# Fitting a nanobody to a greasy, acidic patch on HigA

How do you cover a greasy patch that has acidic side chains right beside it? Leucine, phenylalanine and methionine are readily buried, but glutamates pay a price for leaving water. This site mixes both kinds across the helices and loops of a bacterial HigA family addiction module antidote protein.

Target sequence: MSNMIPLEHPGAILLEEFIEPLGLTPYKVAKEIGIQQTALGEILKGKRGISIYVGLKLAKFFGMSEEYFVKLQMQYDLDKAKKSKNSSIGKIIPFRPKGRKPSEVEELQEA

Starting nanobody: EVQLVESGGGLVQPGGSLTLSCAASGSTSSIQIMAWYRQAPGKKRELVAGFSVSGIAGYMDSVKGRFTISRDNAKNSVYLQMNSLRAEDTAVYYCAAIVIIGILRSKYWGQGTLVTVSS

Predicted structure:
Amino acid sequence: MSNMIPLEHPGAILLEEFIEPLGLTPYKVAKEIGIQQTALGEILKGKRGISIYVGLKLAKFFGMSEEYFVKLQMQYDLDKAKKSKNSSIGKIIPFRPKGRKPSEVEELQEA
Amino acid sequence: EVQLVESGGGLVQPGGSLTLSCAASGSTSSIQIMAWYRQAPGKKRELVAGFSVSGIAGYMDSVKGRFTISRDNAKNSVYLQMNSLRAEDTAVYYCAAIVIIGILRSKYWGQGTLVTVSS
Repeated sequence: MSNMIPLEHPGAILLEEFIEPLGLTPYKVAKEIGIQQTALGEILKGKRGISIYVGLKLAKFFGMSEEYFVKLQMQYDLDKAKKSKNSSIGKIIPFRPKGRKPSEVEELQEA
Repeated sequence: EVQLVESGGGLVQPGGSLTLSCAASGSTSSIQIMAWYRQAPGKKRELVAGFSVSGIAGYMDSVKGRFTISRDNAKNSVYLQMNSLRAEDTAVYYCAAIVIIGILRSKYWGQGTLVTVSS
């Protein structure tokens, strides 16, 4: 088995590194933390993100720091957004209260 | 890096008992789960029992009630008490340590210890 596989979704970490190695089932975990079996199933398949409340419940159950699963989801969402083909973030001009207005191609042509 | 050393394997009669030990050394502070796996000839390696840093213990169904996993945190060691052994428990038993740091995960394996259950 490969020892270093970059995880693309937090649900894969949850399934492969927490649930399976402890001999648990998704059904048992969902029951113990009080969420719908289908909701957990979608998280494990990568079809649904881990919400803040679900992340807190998972951290409590597995004995991790309370923000652990929330941070995994946040890092996934951040990485996904940064890899998007949409470049609208890159077009944003940082605010400069006393500096010159940042140039854009259209503004340079007018100047 | 983590090194794992198993011990306690051997030949036993059906119905007998053995205790397996696994000592972890190296960079052990990031270990989240220690577990026992086994592999019988011609079969895939399978989970037997796991123990999390938070104290959750889990077992495959066929060993529940017969096997007990425990941990000595001071020694970074886990133990597998195997009672009421059966011929189908014959396998090489491997200790594994699962290290998780953020999204990075690593699994470390020991060399294995042979358990033979035979009359």

The structures and outcomes here are all computed predictions, untested by experiment. Numbering runs sequentially along each chain and follows no antibody scheme.

At the start, the binder's CDR1 loop sets Gln32 against target Met64, and Ile33 against target Phe18 and Leu22. CDR2 also covers Leu22, framework Leu47 meets target Pro21, and CDR3 reaches a stretch of target that includes Glu17 and Tyr68. Each trial makes one swap in the incumbent, the best binder so far.

## Trial 1: G102I

My read on G102I is a probable loss in predicted affinity. Binder Gly102, in CDR3, only grazes target Tyr68, and with isoleucine there the complex has no reliable pose. The loop may need glycine's flexibility, or lack room for a branched side chain. The starting design stays.

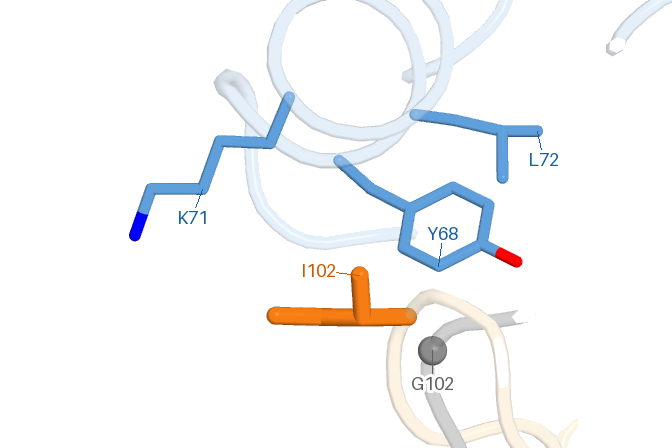
G102I beside target Tyr68, Lys71 and Leu72, with the old side chain in gray, the new one in orange and target residues in blue. These views use one predicted model apiece and draw its polar contacts as dashes; the text goes by what most predictions agree on, which may be fewer bonds.

## Trial 2: I56R

Compared with the incumbent, I56R is predicted to bind worse. In CDR2, binder Ile56 rests against target Leu22 and Phe61, while the arginine variant cannot be placed with confidence. A long, charged side chain is probably a poor partner for these hydrocarbon surfaces, and Ile56 remains.

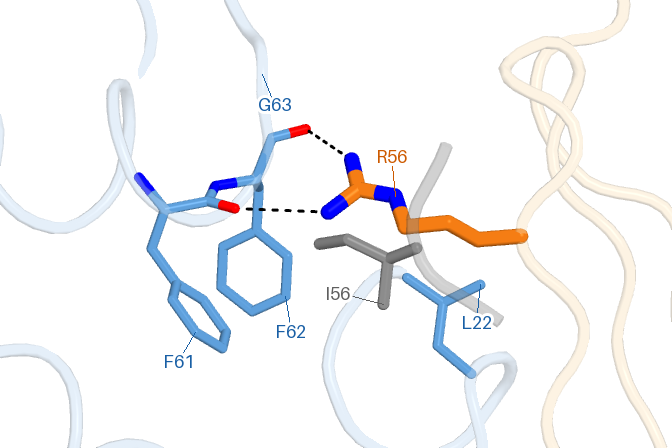
I56R with target Leu22, Phe61, Phe62 and Gly63.

## Trial 3: G50A

Introducing G50A lowers the binder's predicted affinity. Its CDR2 Gly50 lightly brushes target Pro21 and Leu22, and alanine leaves the binding geometry uncertain. Alanine adds just a methyl group, which suggests there is very little spare room here. The swap is dropped.

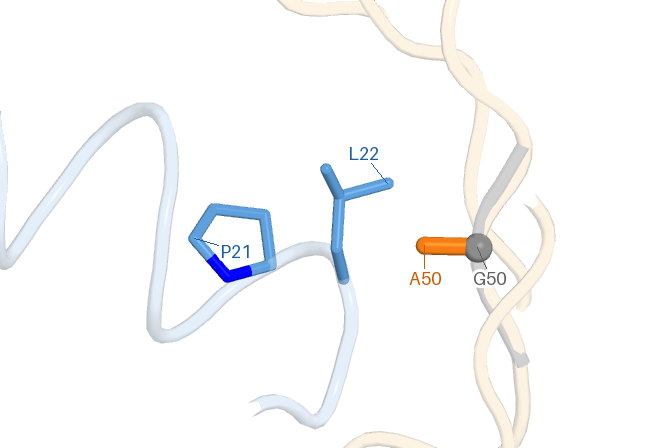
G50A laid onto the earlier design's pose, near target Pro21 and Leu22.

## Trial 4: K107R

For K107R, modelled binding improves. Binder Lys107, in CDR3, has no lasting contact with the target. Arginine forms a salt bridge with target Glu17 and a hydrogen bond to the backbone of target Glu16.

Both side chains are positive, so the gain probably comes from geometry: arginine reaches farther, and its flat guanidinium group can donate hydrogen bonds in several directions. K107R joins the incumbent.

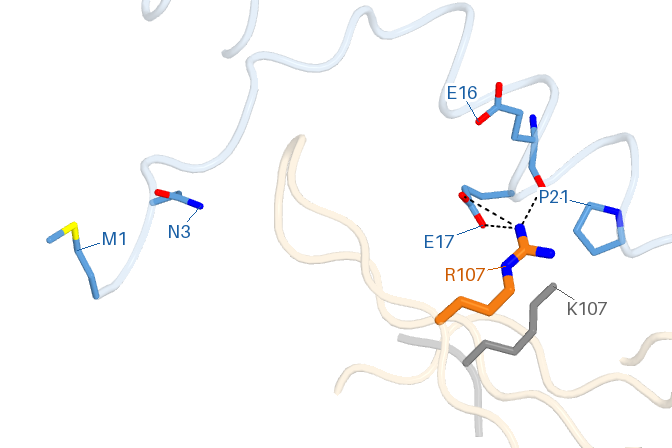
K107R with target residues including Asn3, Glu16 and Glu17.

## Trial 5: I56R

Tried again with Arg107 in place, I56R is expected to come out far behind the incumbent. Binder Ile56 now lies against target Leu22 and Phe62, and arginine again yields no dependable pose. The salt bridge gained in CDR3 apparently cannot offset a charge on this greasy patch, so isoleucine stays.

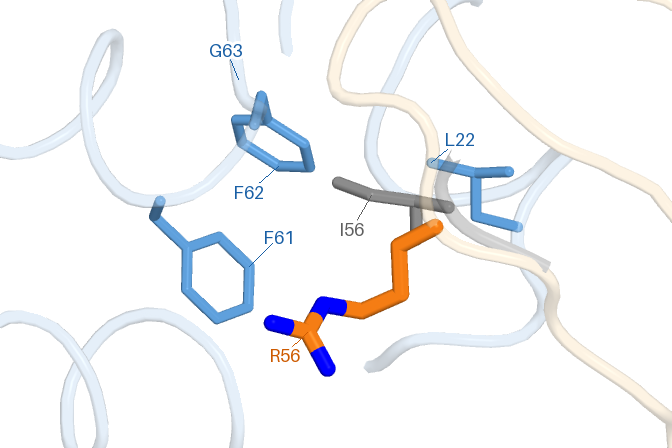
I56R overlaid on the earlier design's pose, beside target Leu22, Phe61 and Phe62.

## Trial 6: I98T

I read I98T as a large loss in predicted affinity. Binder Ile98, in CDR3, leans on target Glu17 and Pro21, but the threonine variant has no well-defined placement. Threonine may be putting a hydroxyl where the proline ring and the glutamate's carbon stem favor a nonpolar neighbor. The incumbent keeps Ile98.

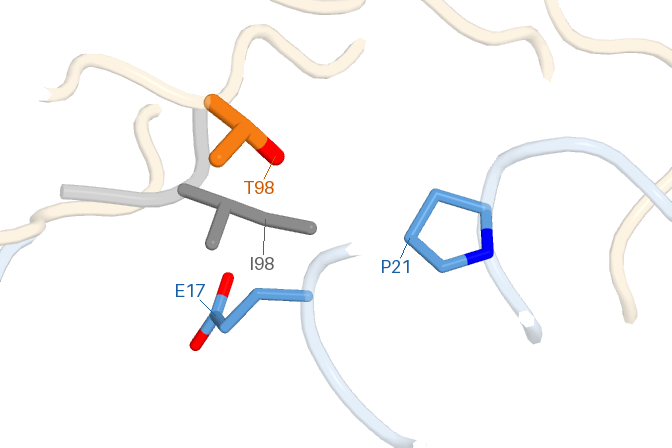
I98T next to target Glu17 and Pro21.

## Trial 7: S29L

Set against the incumbent, S29L has far worse computed binding and is discarded. Binder Ser29, in CDR1, makes no steady contact with the target, yet leucine leaves the pose unresolved. The contacts don't explain this result, though a change in loop shape is one possibility.

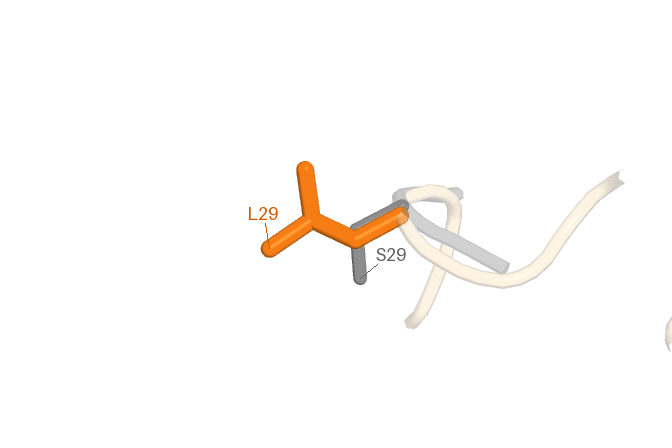
S29L, with no target residue close enough to draw.

## Trial 8: I56V

Introducing I56V sharply reduces predicted affinity. Binder Ile56 sits on target Leu22 and Phe62, whereas valine gives no trustworthy model of the complex. Valine is also branched and nonpolar but is one carbon smaller, so this position seems to need reach as well as greasiness. Ile56 is retained.

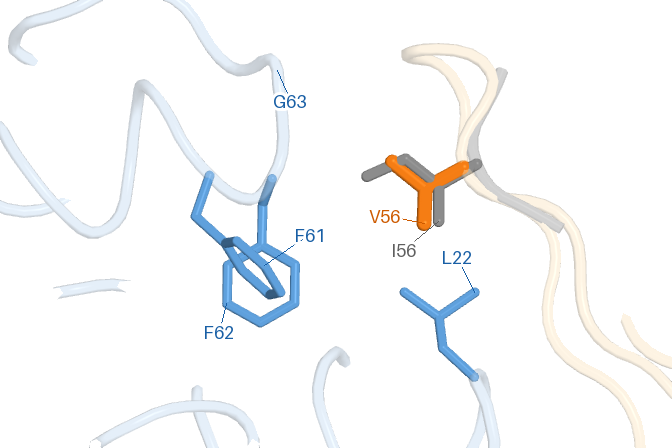
I56V alongside target Leu22, Phe61 and Phe62.

## Trial 9: G58V

For G58V, modelled binding deteriorates badly. Binder Gly58, in CDR2, just skims target Leu22, and with valine no convincing pose emerges. A branched side chain could crowd the interface or strain a backbone suited to glycine. The incumbent is unchanged.

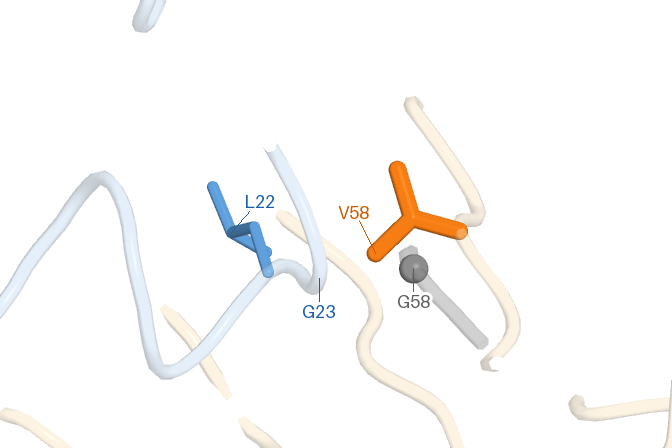
G58V near target Leu22 and Gly23.

## Trial 10: R105T

R105T is predicted to finish far ahead of the incumbent. Binder Arg105, in CDR3, forms salt bridges with target Glu8, Glu16 and Glu17. Threonine gives these up and nestles against target Ile13 and Glu17.

The surrounding interface shifts too. Binder Ile33 trades target Pro21 for Phe18, and binder Ile100 trades target Glu17 for Met64. Binder Ile103 picks up target Lys71, while binder Ser54 leaves target Gly63. A compact residue may let the loops seat better, which could outweigh salt bridges that must compete with water. R105T is carried forward with K107R.

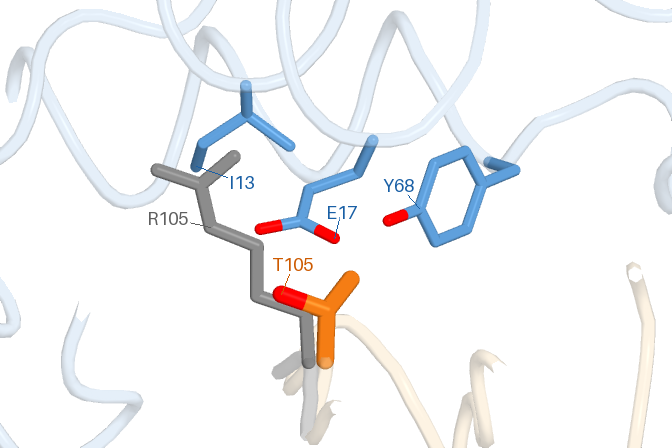
R105T with the old binder laid onto the new pose, beside target Ile13, Glu17 and Tyr68.

## Trial 11: A57D

My read on A57D is a gain in predicted affinity. Alanine and aspartate alike make only glancing contact with target Leu22 from this CDR2 position. The differences appear in the binder's framework, where Tyr37 now hydrogen-bonds to target Glu20, and both Tyr37 and Leu47 press against that glutamate. The benefit looks indirect, perhaps a small adjustment in how the nanobody sits. A57D joins the incumbent.

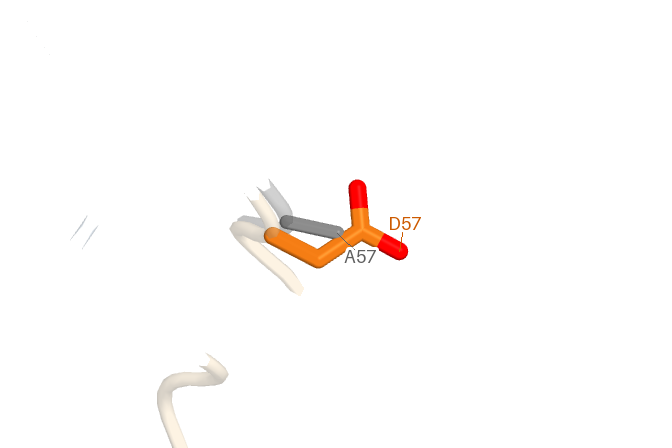
A57D, with no target residue near enough to be shown.

## Trial 12: S106P

Weighed against the incumbent, S106P is predicted to bind far worse. Binder Ser106, in CDR3, contacts target Met4, and the proline variant has no reliable placement. The flanking binder residues, Thr105 and Arg107, form backbone hydrogen bonds with target Ile5 and Asn3. Proline's ring restricts the backbone and plausibly distorts this pairing. Ser106 stays.

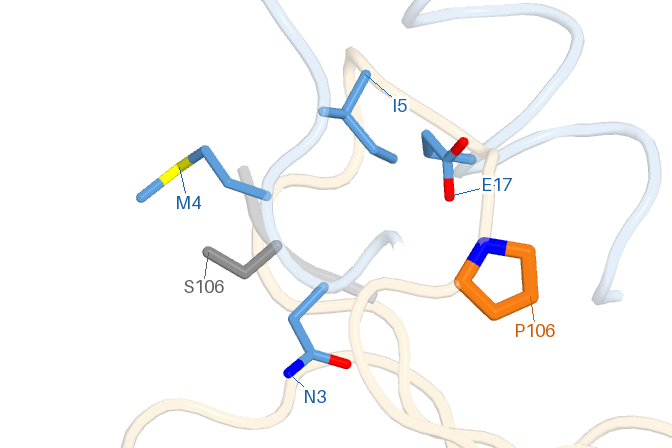
S106P laid onto the earlier design's pose, with target Asn3, Met4, Ile5 and Glu17.

## Trial 13: T105S

Introducing T105S leaves predicted affinity about the same. Binder Thr105 pairs its backbone with target Ile5, rests on target Glu17 and hydrogen-bonds to target Tyr68. Serine only brushes target Ile13 and Glu17. Being small and polar may therefore matter more here than any one of threonine's contacts. With no clear gain, Thr105 remains.

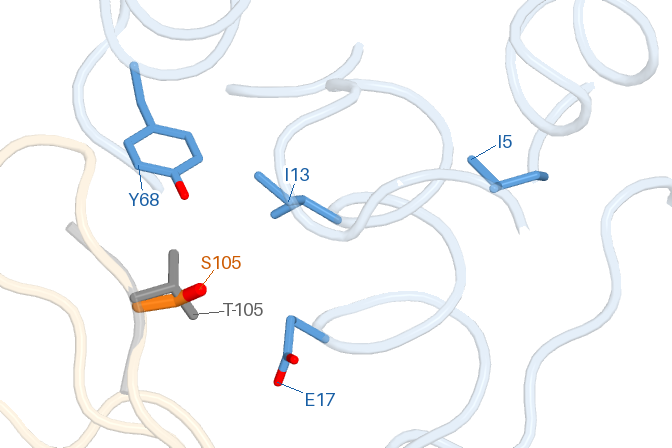
T105S among target Ile5, Ile13, Glu17 and Tyr68.

## Trial 14: G50Y

For G50Y, computed binding falls steeply. Binder Gly50 lies at the edge of contact with target Pro21 and Leu22, and tyrosine leaves the complex without a confident arrangement. Since alanine also loses ground here, the likeliest reading is that the gap is too tight for a side chain. Glycine is kept.

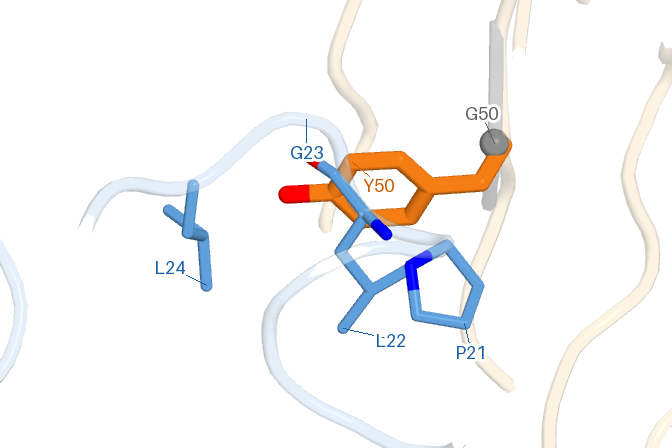
G50Y overlaid on the earlier design's pose, by target Pro21, Leu22, Gly23 and Leu24.

## Trial 15: I98V

I98V is expected to come out roughly level with the incumbent. Binder Ile98 contacts target Glu17 and Pro21, while valine scarcely reaches Glu17. Elsewhere, binder Ile33 gains target Pro21 and binder Thr105 gains target Ile13, although binder Leu47 loses target Glu20.

Neighbors may be making up for the shorter side chain. Valine is close to threonine in shape, so polarity is the likelier problem with I98T, though that swap was made in an earlier incumbent. Ile98 stays.

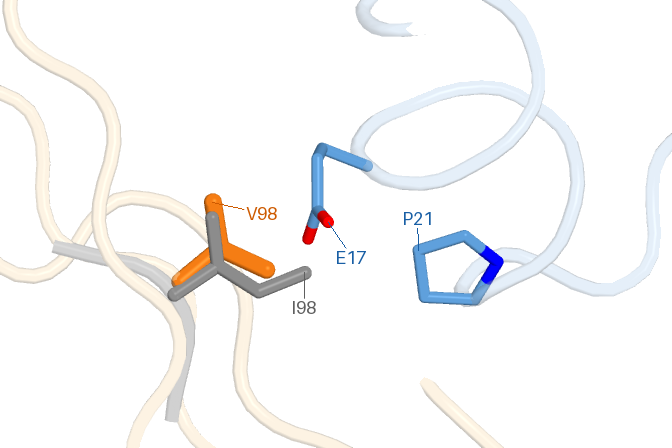
I98V beside target Glu17 and Pro21.

## Trial 16: I100E

I read I100E as a large drop in predicted affinity. Binder Ile100, in CDR3, sits among target Phe18, Met64 and Tyr68, and the glutamate variant cannot be positioned reliably. Burying a carboxylate in this largely nonpolar cluster is probably costly, and nearby target glutamates may repel it. The swap is dropped.

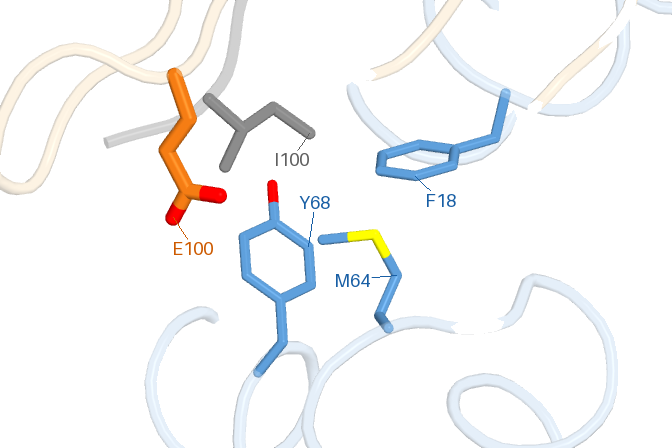
I100E laid onto the earlier design's pose, with target Phe18, Met64 and Tyr68.

## Trial 17: T105R

Compared with the incumbent, the reversion T105R has far worse modelled binding. Arginine contacts target Ile13 and forms a salt bridge with target Glu17, but lacks threonine's hydrogen bonds to target Ile5 and Tyr68. Binder Tyr37 and Leu47 also lose their hold on target Glu20. The salt bridge seems to come at the expense of the wider fit, and Thr105 is retained.

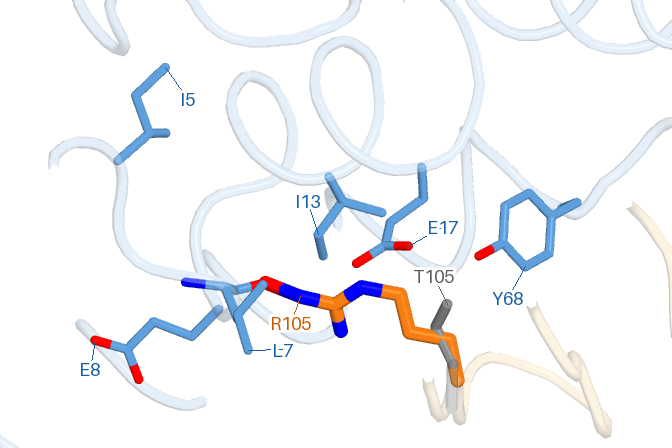
T105R with target residues including Ile5, Ile13, Glu17 and Tyr68.

## Trial 18: T105M

Introducing T105M decreases predicted affinity. Methionine lies against target Ile13 and Glu17, but the hydrogen bonds to target Ile5 and Tyr68 disappear, as do the framework contacts with target Glu20. Methionine is uncharged, so its resemblance to arginine here suggests that length is part of the trouble. The incumbent stands.

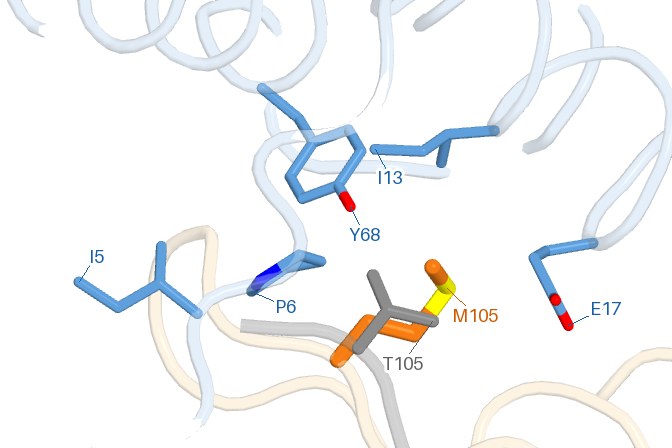
T105M near target Ile5, Pro6, Ile13, Glu17 and Tyr68.

## What this target wants from a binder

The best design in the series carries A57D, R105T and K107R, and is predicted to bind far better than the start, with a confidently modelled interface.

Final nanobody: EVQLVESGGGLVQPGGSLTLSCAASGSTSSIQIMAWYRQAPGKKRELVAGFSVSGIDGYMDSVKGRFTISRDNAKNSVYLQMNSLRAEDTAVYYCAAIVIIGILTSRYWGQGTLVTVSS

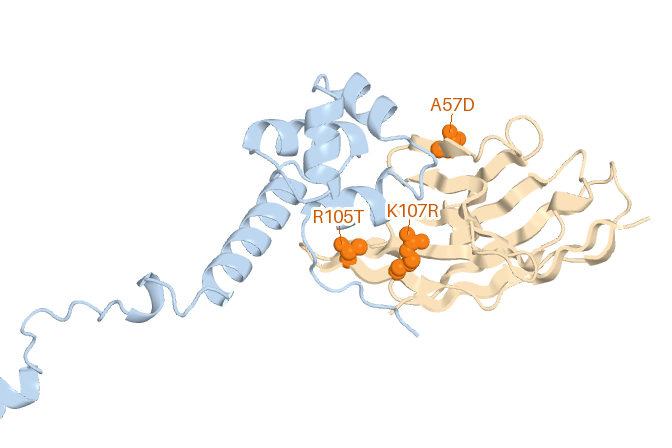
The whole final complex, with the target in pale blue, the binder in pale orange and side chains that differ from the start as orange spheres.

The predictions favor a nonpolar core. Binder Ile33 covers target Phe18 and Leu22, binder Ile56 covers target Leu22, Phe61 and Phe62, and binder Ile100 covers target Phe18, Met64 and Tyr68. Binder position 56 appears to need isoleucine's full reach, while position 98, by target Glu17 and Pro21, accepts isoleucine or valine.

Around that core, the models favor carefully placed polar groups. Arginine suits binder position 107, where it reaches target Glu16 and Glu17, but position 105 prefers a small threonine or serine despite the acids nearby. Aspartate is favored at binder position 57, possibly through the framework contacts with target Glu20 that accompany it.

In the binder, the predictions argue against arginine at 56, glutamate at 100, threonine at 98, long side chains at 105 and proline at 106. They also favor keeping Ser29 and the glycines at 50, 58 and 102: a position with little target contact does not necessarily have room for something larger.